Student: The target is the transcription termination/antitermination protein NusA from Bacteroidota.

Target sequence: MRELRNENIDVISFTANPQLYIQRALSPAKISSIRLNEEDRKAEVFLHPDEVSLAIGKGGMNIRLASMLTGYSIDVYRDIEPGEEDIYLDEFSDEIDEWVIEALKDLGLGTAKAVLNAPQHVLDQADLEDSTLQHVLDVLRAEFED

Starting minibinder: SRTVSFLHNLPDGRSVLVRIRIDEDNPFEVEVESAEVIDPNGTSSPADPRIEVEDDDKVVITVSFDGEDLAAIVIDKNGKFRFVPLR

In silico complex, binder last:
Amino acid sequence: MRELRNENIDVISFTANPQLYIQRALSPAKISSIRLNEEDRKAEVFLHPDEVSLAIGKGGMNIRLASMLTGYSIDVYRDIEPGEEDIYLDEFSDEIDEWVIEALKDLGLGTAKAVLNAPQHVLDQADLEDSTLQHVLDVLRAEFED
Amino acid sequence: SRTVSFLHNLPDGRSVLVRIRIDEDNPFEVEVESAEVIDPNGTSSPADPRIEVEDDDKVVITVSFDGEDLAAIVIDKNGKFRFVPLR
């Protein structure tokens, strides 16, 4: 998109998707997710811990300016708690057969948390035997249990 | 009922946007108002949402585009939301 003044794209992005407006107002902080309550005009913004200070700004000034600009009350949260970092499935090749890892990756499940959080009907598409799937889940759960 | 919307940024530069309406007294009464994929250039395309109730414990909204499942939103019986990136 040239100069970001393409009227059609800019209008669609901001009028239909206030999340994109909020994301732009918090630039250059990289945002993982935004949850909006449209009736209350409240936004919960989730960022990697390394990005939180950038989004908030010195003395909270950046987040306040973003709230004023967008019209949303913006709260910032870390999207990864300490000890909740994700892990690529490829790192489990010594515990999980590679063909199983590839089957899961073919479904778009390339990380441990993606597999652990996947709905059952998505996991069923991998065509894994129940015992194989249970082994995978046990290996992945053990990595995040304290 | 309340309208809740979600944006999730995928590692490949695409974004998934979903707007849903939820009954405040019954979180299993969920309606998808819209679902979109935004490519890295900012172009929006409609996505294909599917709603399923699993194990009578949760509602799963799977968002697909061109036959590819990109993300899921899981809502438990208490109304707690969780994103599941599928790409």

Tutor: All structures and outcomes here are computed predictions, plausible but untested by experiment.

Student: The first variant is R19Y+I38L+L86K. Binder R19 forms a salt bridge with target E38, while I38 grazes target L20 and L86 grazes target L107 to L109. What happens?

Tutor: It scores about level with the starting design, which remains the current lead. The pose shifts: Y19 hydrogen-bonds to target Q19 and L38 rests against target L20, but K86 finds no steady partner and binder L17 leaves target N17. Gains and losses may cancel.

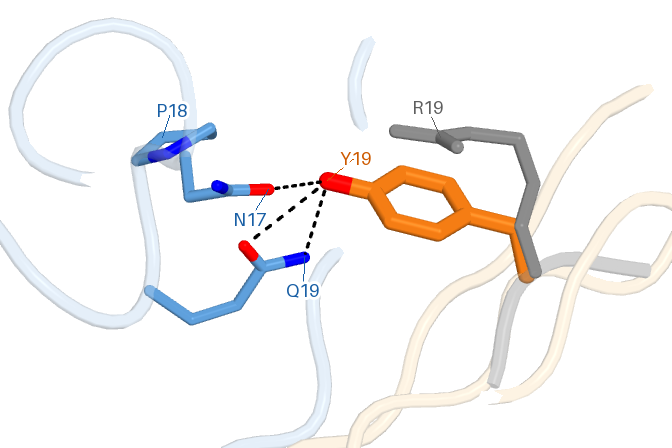
R19Y near target N17, P18 and Q19, with the old binder overlaid on the new pose, the old side chain gray, the new orange and target residues blue. Dashes in these pictures mark polar contacts in a single prediction; only those that persist from model to model count as bonds in the text.

Student: What about L17I+F83W? Binder L17 lies against target N17, and F83 just brushes target S33.

Tutor: This scores above the start and becomes the current lead. I17 reaches target L20 as well as N17, while W83 remains peripheral. Binder G79 gains a backbone hydrogen bond to target R35 and F81 meets target F46, though the binder's first strand loses some hydrogen bonds. Better packing may be responsible, but neither mutation can be credited alone.

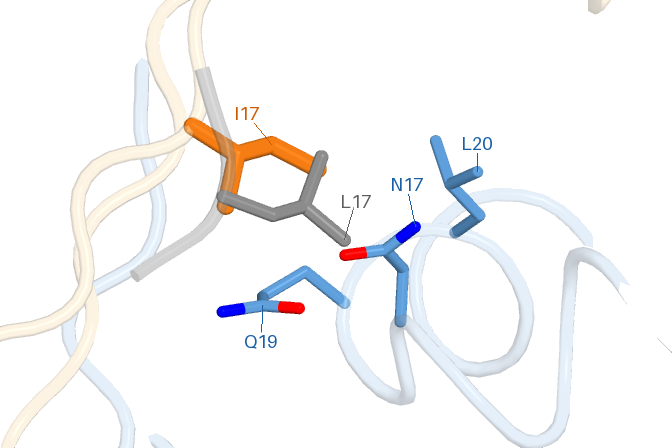
L17I beside target N17, Q19 and L20.

Student: And T43N+F81A? Binder T43 has no steady contact, while F81 sits against target R35 and F46.

Tutor: The result is essentially unchanged, so neither is kept. N43 stays unengaged. A81 gives up the ring's packing but makes a backbone hydrogen bond to target R35, as binder G79 loses its own. The ring appears dispensable here.

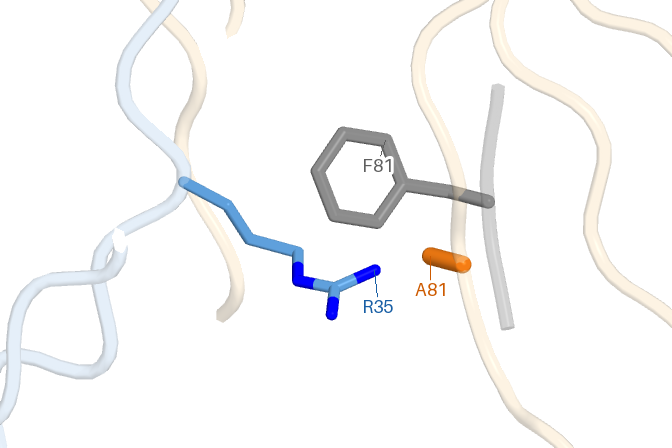
F81A beside target R35, with the old binder overlaid on the new pose.

Student: In F6T+N78T, binder F6 starts against target R35, and loop residue N78 has no lasting contact. How does it fare?

Tutor: It scores below the current lead and is dropped. T6 hydrogen-bonds to the backbone of target I34, T78 adds no contact, and binder G79 and F81 lose target R35 and F46, respectively. Threonine probably cannot replace the broad surface that a ring offers an arginine.

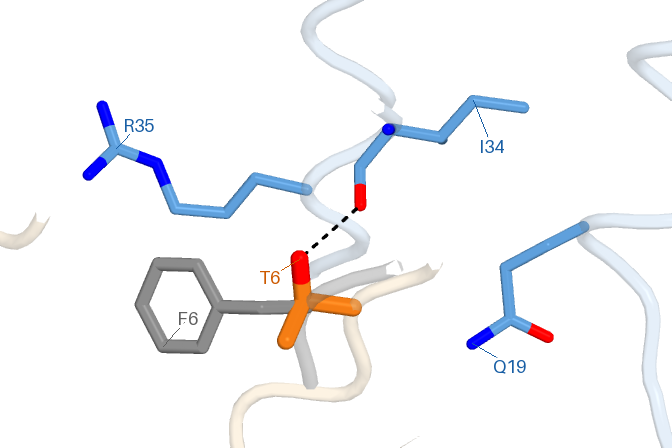
F6T with target Q19, I34 and R35.

Student: Next is R2M+S5E+N9H. Binder R2 skims target N37 and E39. S5 hydrogen-bonds to target Q19 and pairs backbones with L36. N9 bonds to target Q23 and the backbones of I31 and S32.

Tutor: That falls far below the current lead. No reliable pose emerges, so new contacts cannot be described. Replacing S5 and N9 may disrupt the hydrogen bonds that align the binder's first strand with the target's strand.

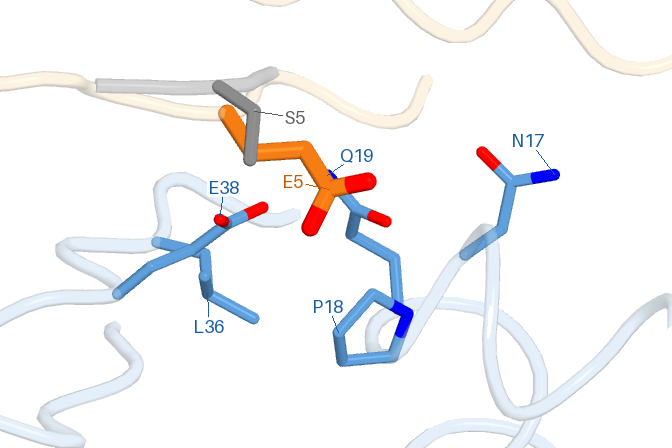
S5E laid onto the earlier pose, near target Q19, L36 and E38.

Student: What of V4E+L7F+H8Y? Binder V4 touches target R35, L7 touches target Q19 and pairs backbones with I34, and H8 bonds to the backbone of target S32.

Tutor: It scores above the current lead, and all three mutations carry forward. E4 forms a salt bridge with target R35. F7 keeps the backbone pairing and spreads across target Q19, L20, Q23 and I34, while Y8 only grazes target S32 and S33. Charge pairing and fuller packing between the target's helix and strand plausibly outweigh the lost hydrogen bond.

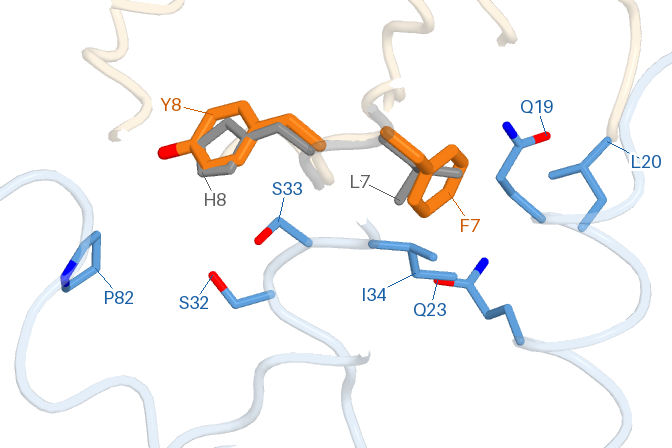
L7F+H8Y with target Q19, L20, Q23, S32, S33 and I34.

Student: How about S5H+G79A+F81A? Binder S5 bonds to target Q19 and L36, G79 bonds to target R35, and F81 contacts target R35 and F46.

Tutor: This lands far below the current lead. H5 keeps serine's bonds and presses against target P18, Q19 and L36. A79 disengages, A81 bonds through its backbone to target R35, and binder N9 loses target Q23. Since F81A was tolerated earlier, suspicion falls on bulk at position 5 or the loss of glycine's flexibility.

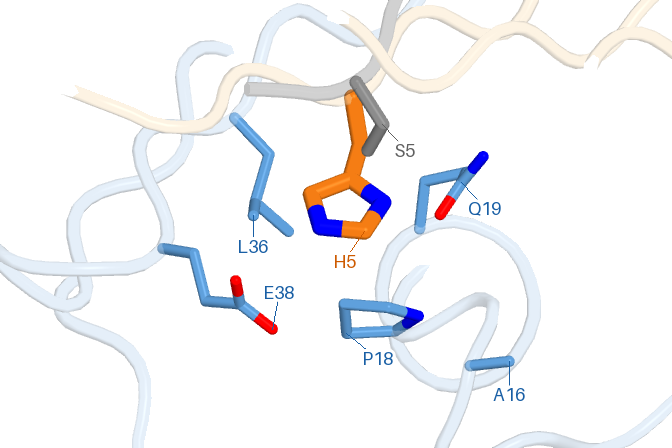
S5H near target P18, Q19 and L36, with the old binder overlaid on the new pose.

Student: Then Y8Q+I17H+S44L? Binder Y8 brushes target S32 and S33, I17 rests on target N17, and S44 hardly reaches that asparagine.

Tutor: The variant scores far below the current lead. Q8 bonds to the backbone of target S32 and L44 stays marginal, but H17 loses contact. Binder F7 also leaves target L20 and Q23, and S5 loses its bond to target Q19. An aliphatic residue at position 17 may help seat this whole patch.

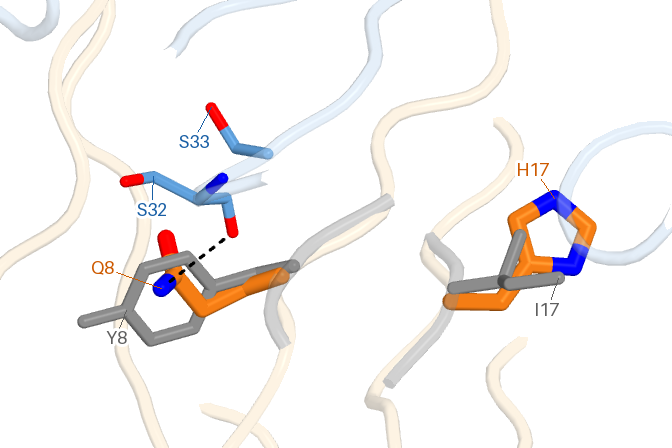
Y8Q+I17H with target S32 and S33, the old binder overlaid on the new pose.

Student: I38Y+F81R changes binder I38, which contacts target L20, and F81, which contacts target R35 and F46. What follows?

Tutor: A score far below the current lead, with no trustworthy pose. Tyrosine might crowd target L20, or the new arginine might repel target R35, but both are conjecture.

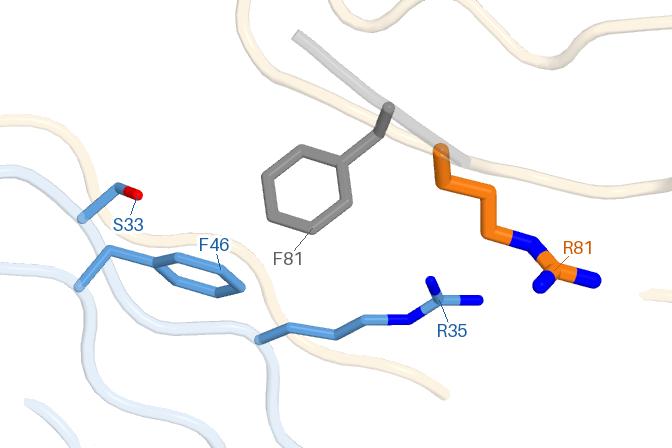
F81R laid onto the earlier pose, near target S33, R35 and F46.

Student: And S5Y+F6W+W83T? Binder S5 bonds to target Q19 and L36, F6 lies on target R35, and W83 skims target S33.

Tutor: It comes in far below the current lead, which stays. Y5 pairs and packs with target L36 but loses the Q19 bond. W6 leaves target R35, T83 remains marginal, and binder F7 and I38 both lose target L20. The larger rings probably fit poorly along the paired strand.

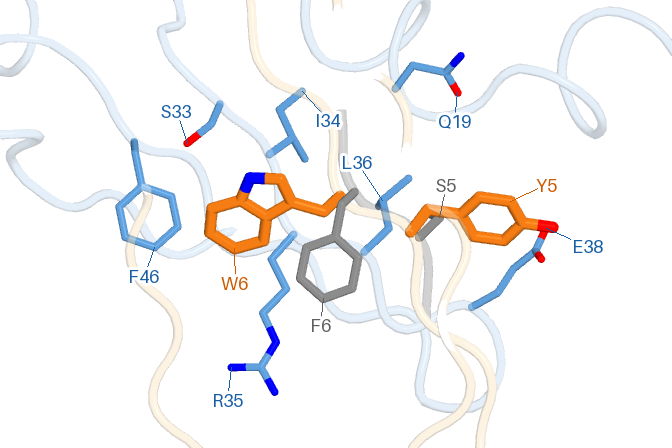
S5Y+F6W with target Q19, I34, R35 and L36.

Student: What does T3V+G42D+V84I do? Binder T3 has a backbone hydrogen bond to target E39, while G42 and V84 lack steady contacts.

Tutor: It scores above the current lead and replaces it. D42 now lies against target L20, V3 only brushes target L36 and N37, and I84 stays unengaged. The added packing may help, though aspartate is an unusual partner for leucine and the contacts don't fully explain the gain.

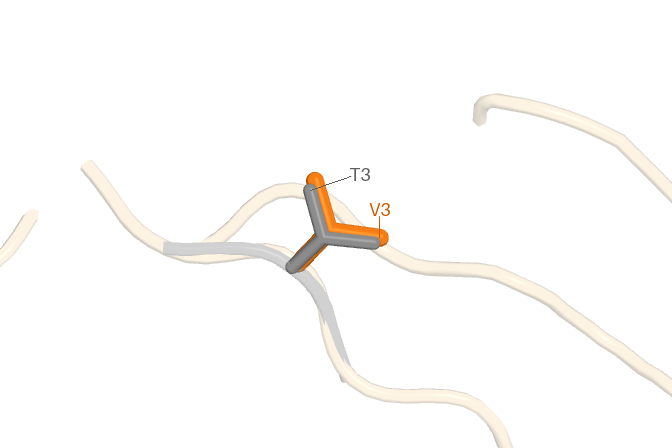
T3V, with the old binder overlaid on the new pose and no target residue close enough to draw.

Student: Consider R2Y+K58F+R82Y. Binder R2 sits near the like charge of target R35, and K58 and R82 have no regular partners.

Tutor: That scores far below the current lead. Y2 grazes target N37, and F58 and Y82 find no lasting contact. The pose shifts, and binder R19 loses a hydrogen bond to target N17. These small contact changes leave the size of the drop unexplained.

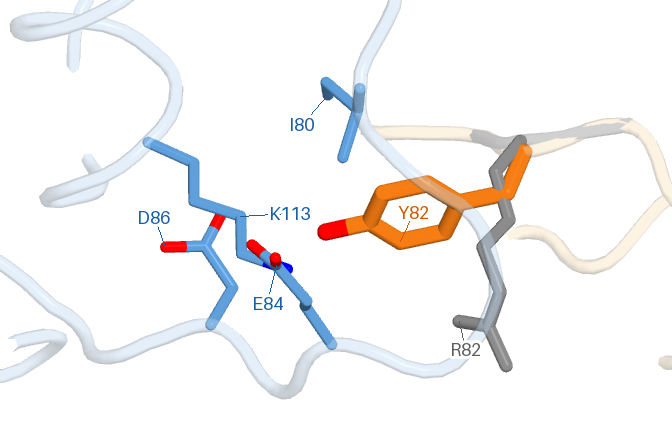
R82Y near target I80, E84, D86 and K113, with the old binder overlaid on the new pose.

Student: What about S44P+K80R? Binder S44 lightly touches target N17, and K80 holds nothing consistently.

Tutor: It roughly ties with the current lead and is not adopted. P44 is still marginal, and R80 rests against target E91, a contact that apparently adds little.

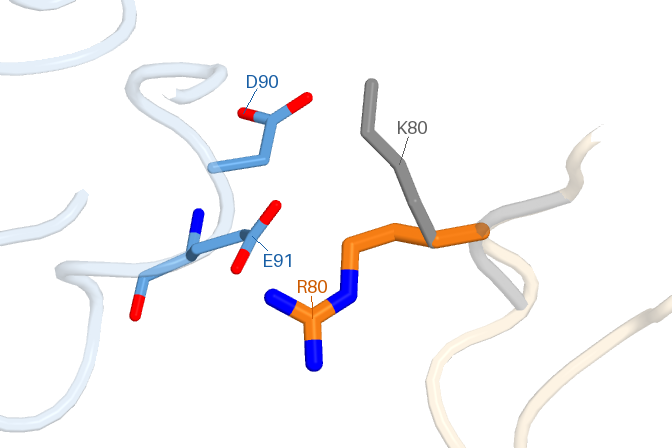
K80R near target D90 and E91, with the old binder overlaid on the new pose.

Student: And E33L+K80R+F81A? Binder E33 and K80 lack steady partners, while F81 lies against target R35 and F46.

Tutor: There is no appreciable change, and the current lead stands. L33 is unengaged, R80 skims target R35 and E91, and A81 hardly reaches R35. Binder R19 trades its bond to target N17 for a salt bridge with target E38. Again, the F81 ring seems optional.

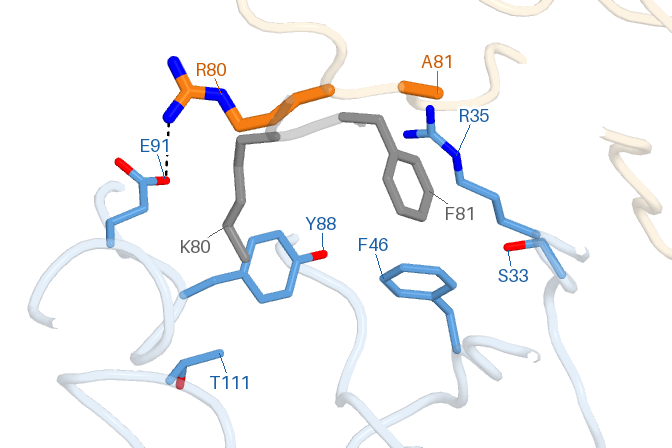
K80R+F81A with target R35, F46 and E91.

Student: How does F6Y+I17L+P85E fare? Binder F6 contacts target R35, I17 contacts target N17 and Q19, and P85 has no stable contact.

Tutor: It scores on a par with the current lead and is not retained. Y6 keeps the packing and adds a hydrogen bond to target R35, L17 touches only target Q19, and E85 stays free. Binder E4 loses its salt bridge and I38 leaves target L20, possibly offsetting the new bond.

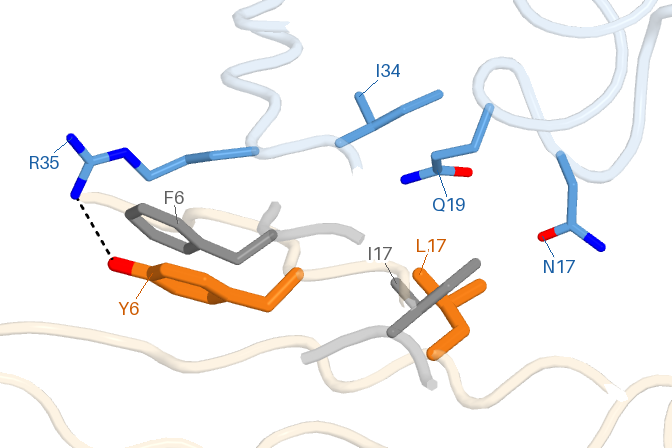
F6Y+I17L with target N17, Q19, I34 and R35.

Student: What about N9D+I17Q+F81Y? Binder N9 bonds to target Q23, I31 and S32, I17 touches target N17 and Q19, and F81 touches target R35 and F46.

Tutor: It ends up far below the current lead, without a dependable pose. Aspartate lacks asparagine's side-chain hydrogen-bond donor, and glutamine makes position 17 polar. Either could matter, and Y81 cannot be excluded.

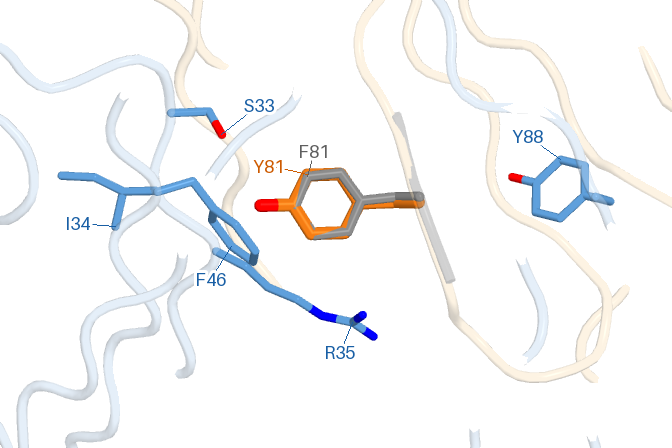
F81Y laid onto the earlier pose, near target R35, F46 and Y88.

Student: Which design is best overall?

Tutor: The one carrying T3V+V4E+L7F+H8Y+L17I+G42D+F83W+V84I. It scores far above the start, with a confidently predicted interface.

Final sequence: SRVESFFYNLPDGRSVIVRIRIDEDNPFEVEVESAEVIDPNDTSSPADPRIEVEDDDKVVITVSFDGEDLAAIVIDKNGKFRWIPLR

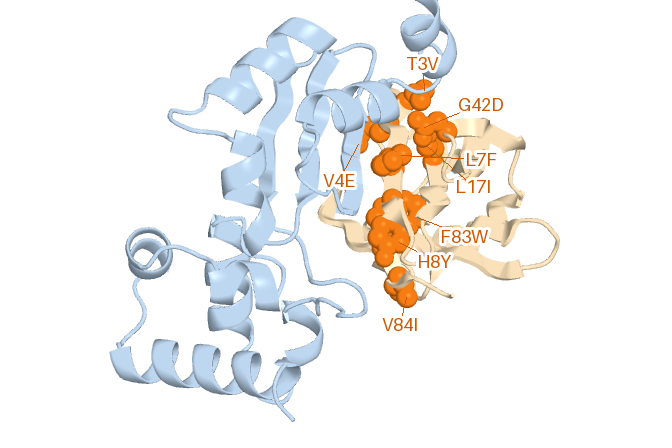
The final complex, with the target pale blue, the binder pale orange and side chains changed from the start as orange spheres.

Student: So what does this target want from a binder?

Tutor: The predictions favor a first strand that pairs backbones with target S32, I34 and L36. Along it, they favor small, polar S5 for target Q19, N9 for target Q23 and I31, and F7 bridging the target's helix and strand. Target R35 suits an acidic residue at binder position 4 and phenylalanine or tyrosine at 6. Isoleucine or leucine suits binder position 17, near target N17 and Q19, while binder I38 and D42 cover target L20.

The predictions argue against enlarging binder S5, replacing N9, placing threonine or tryptophan at 6, or making 17 polar. Position 81 can tolerate alanine, whereas arginine and tyrosine appear only in variants without a reliable pose. Because every variant combines mutations, these preferences for individual positions remain inferences.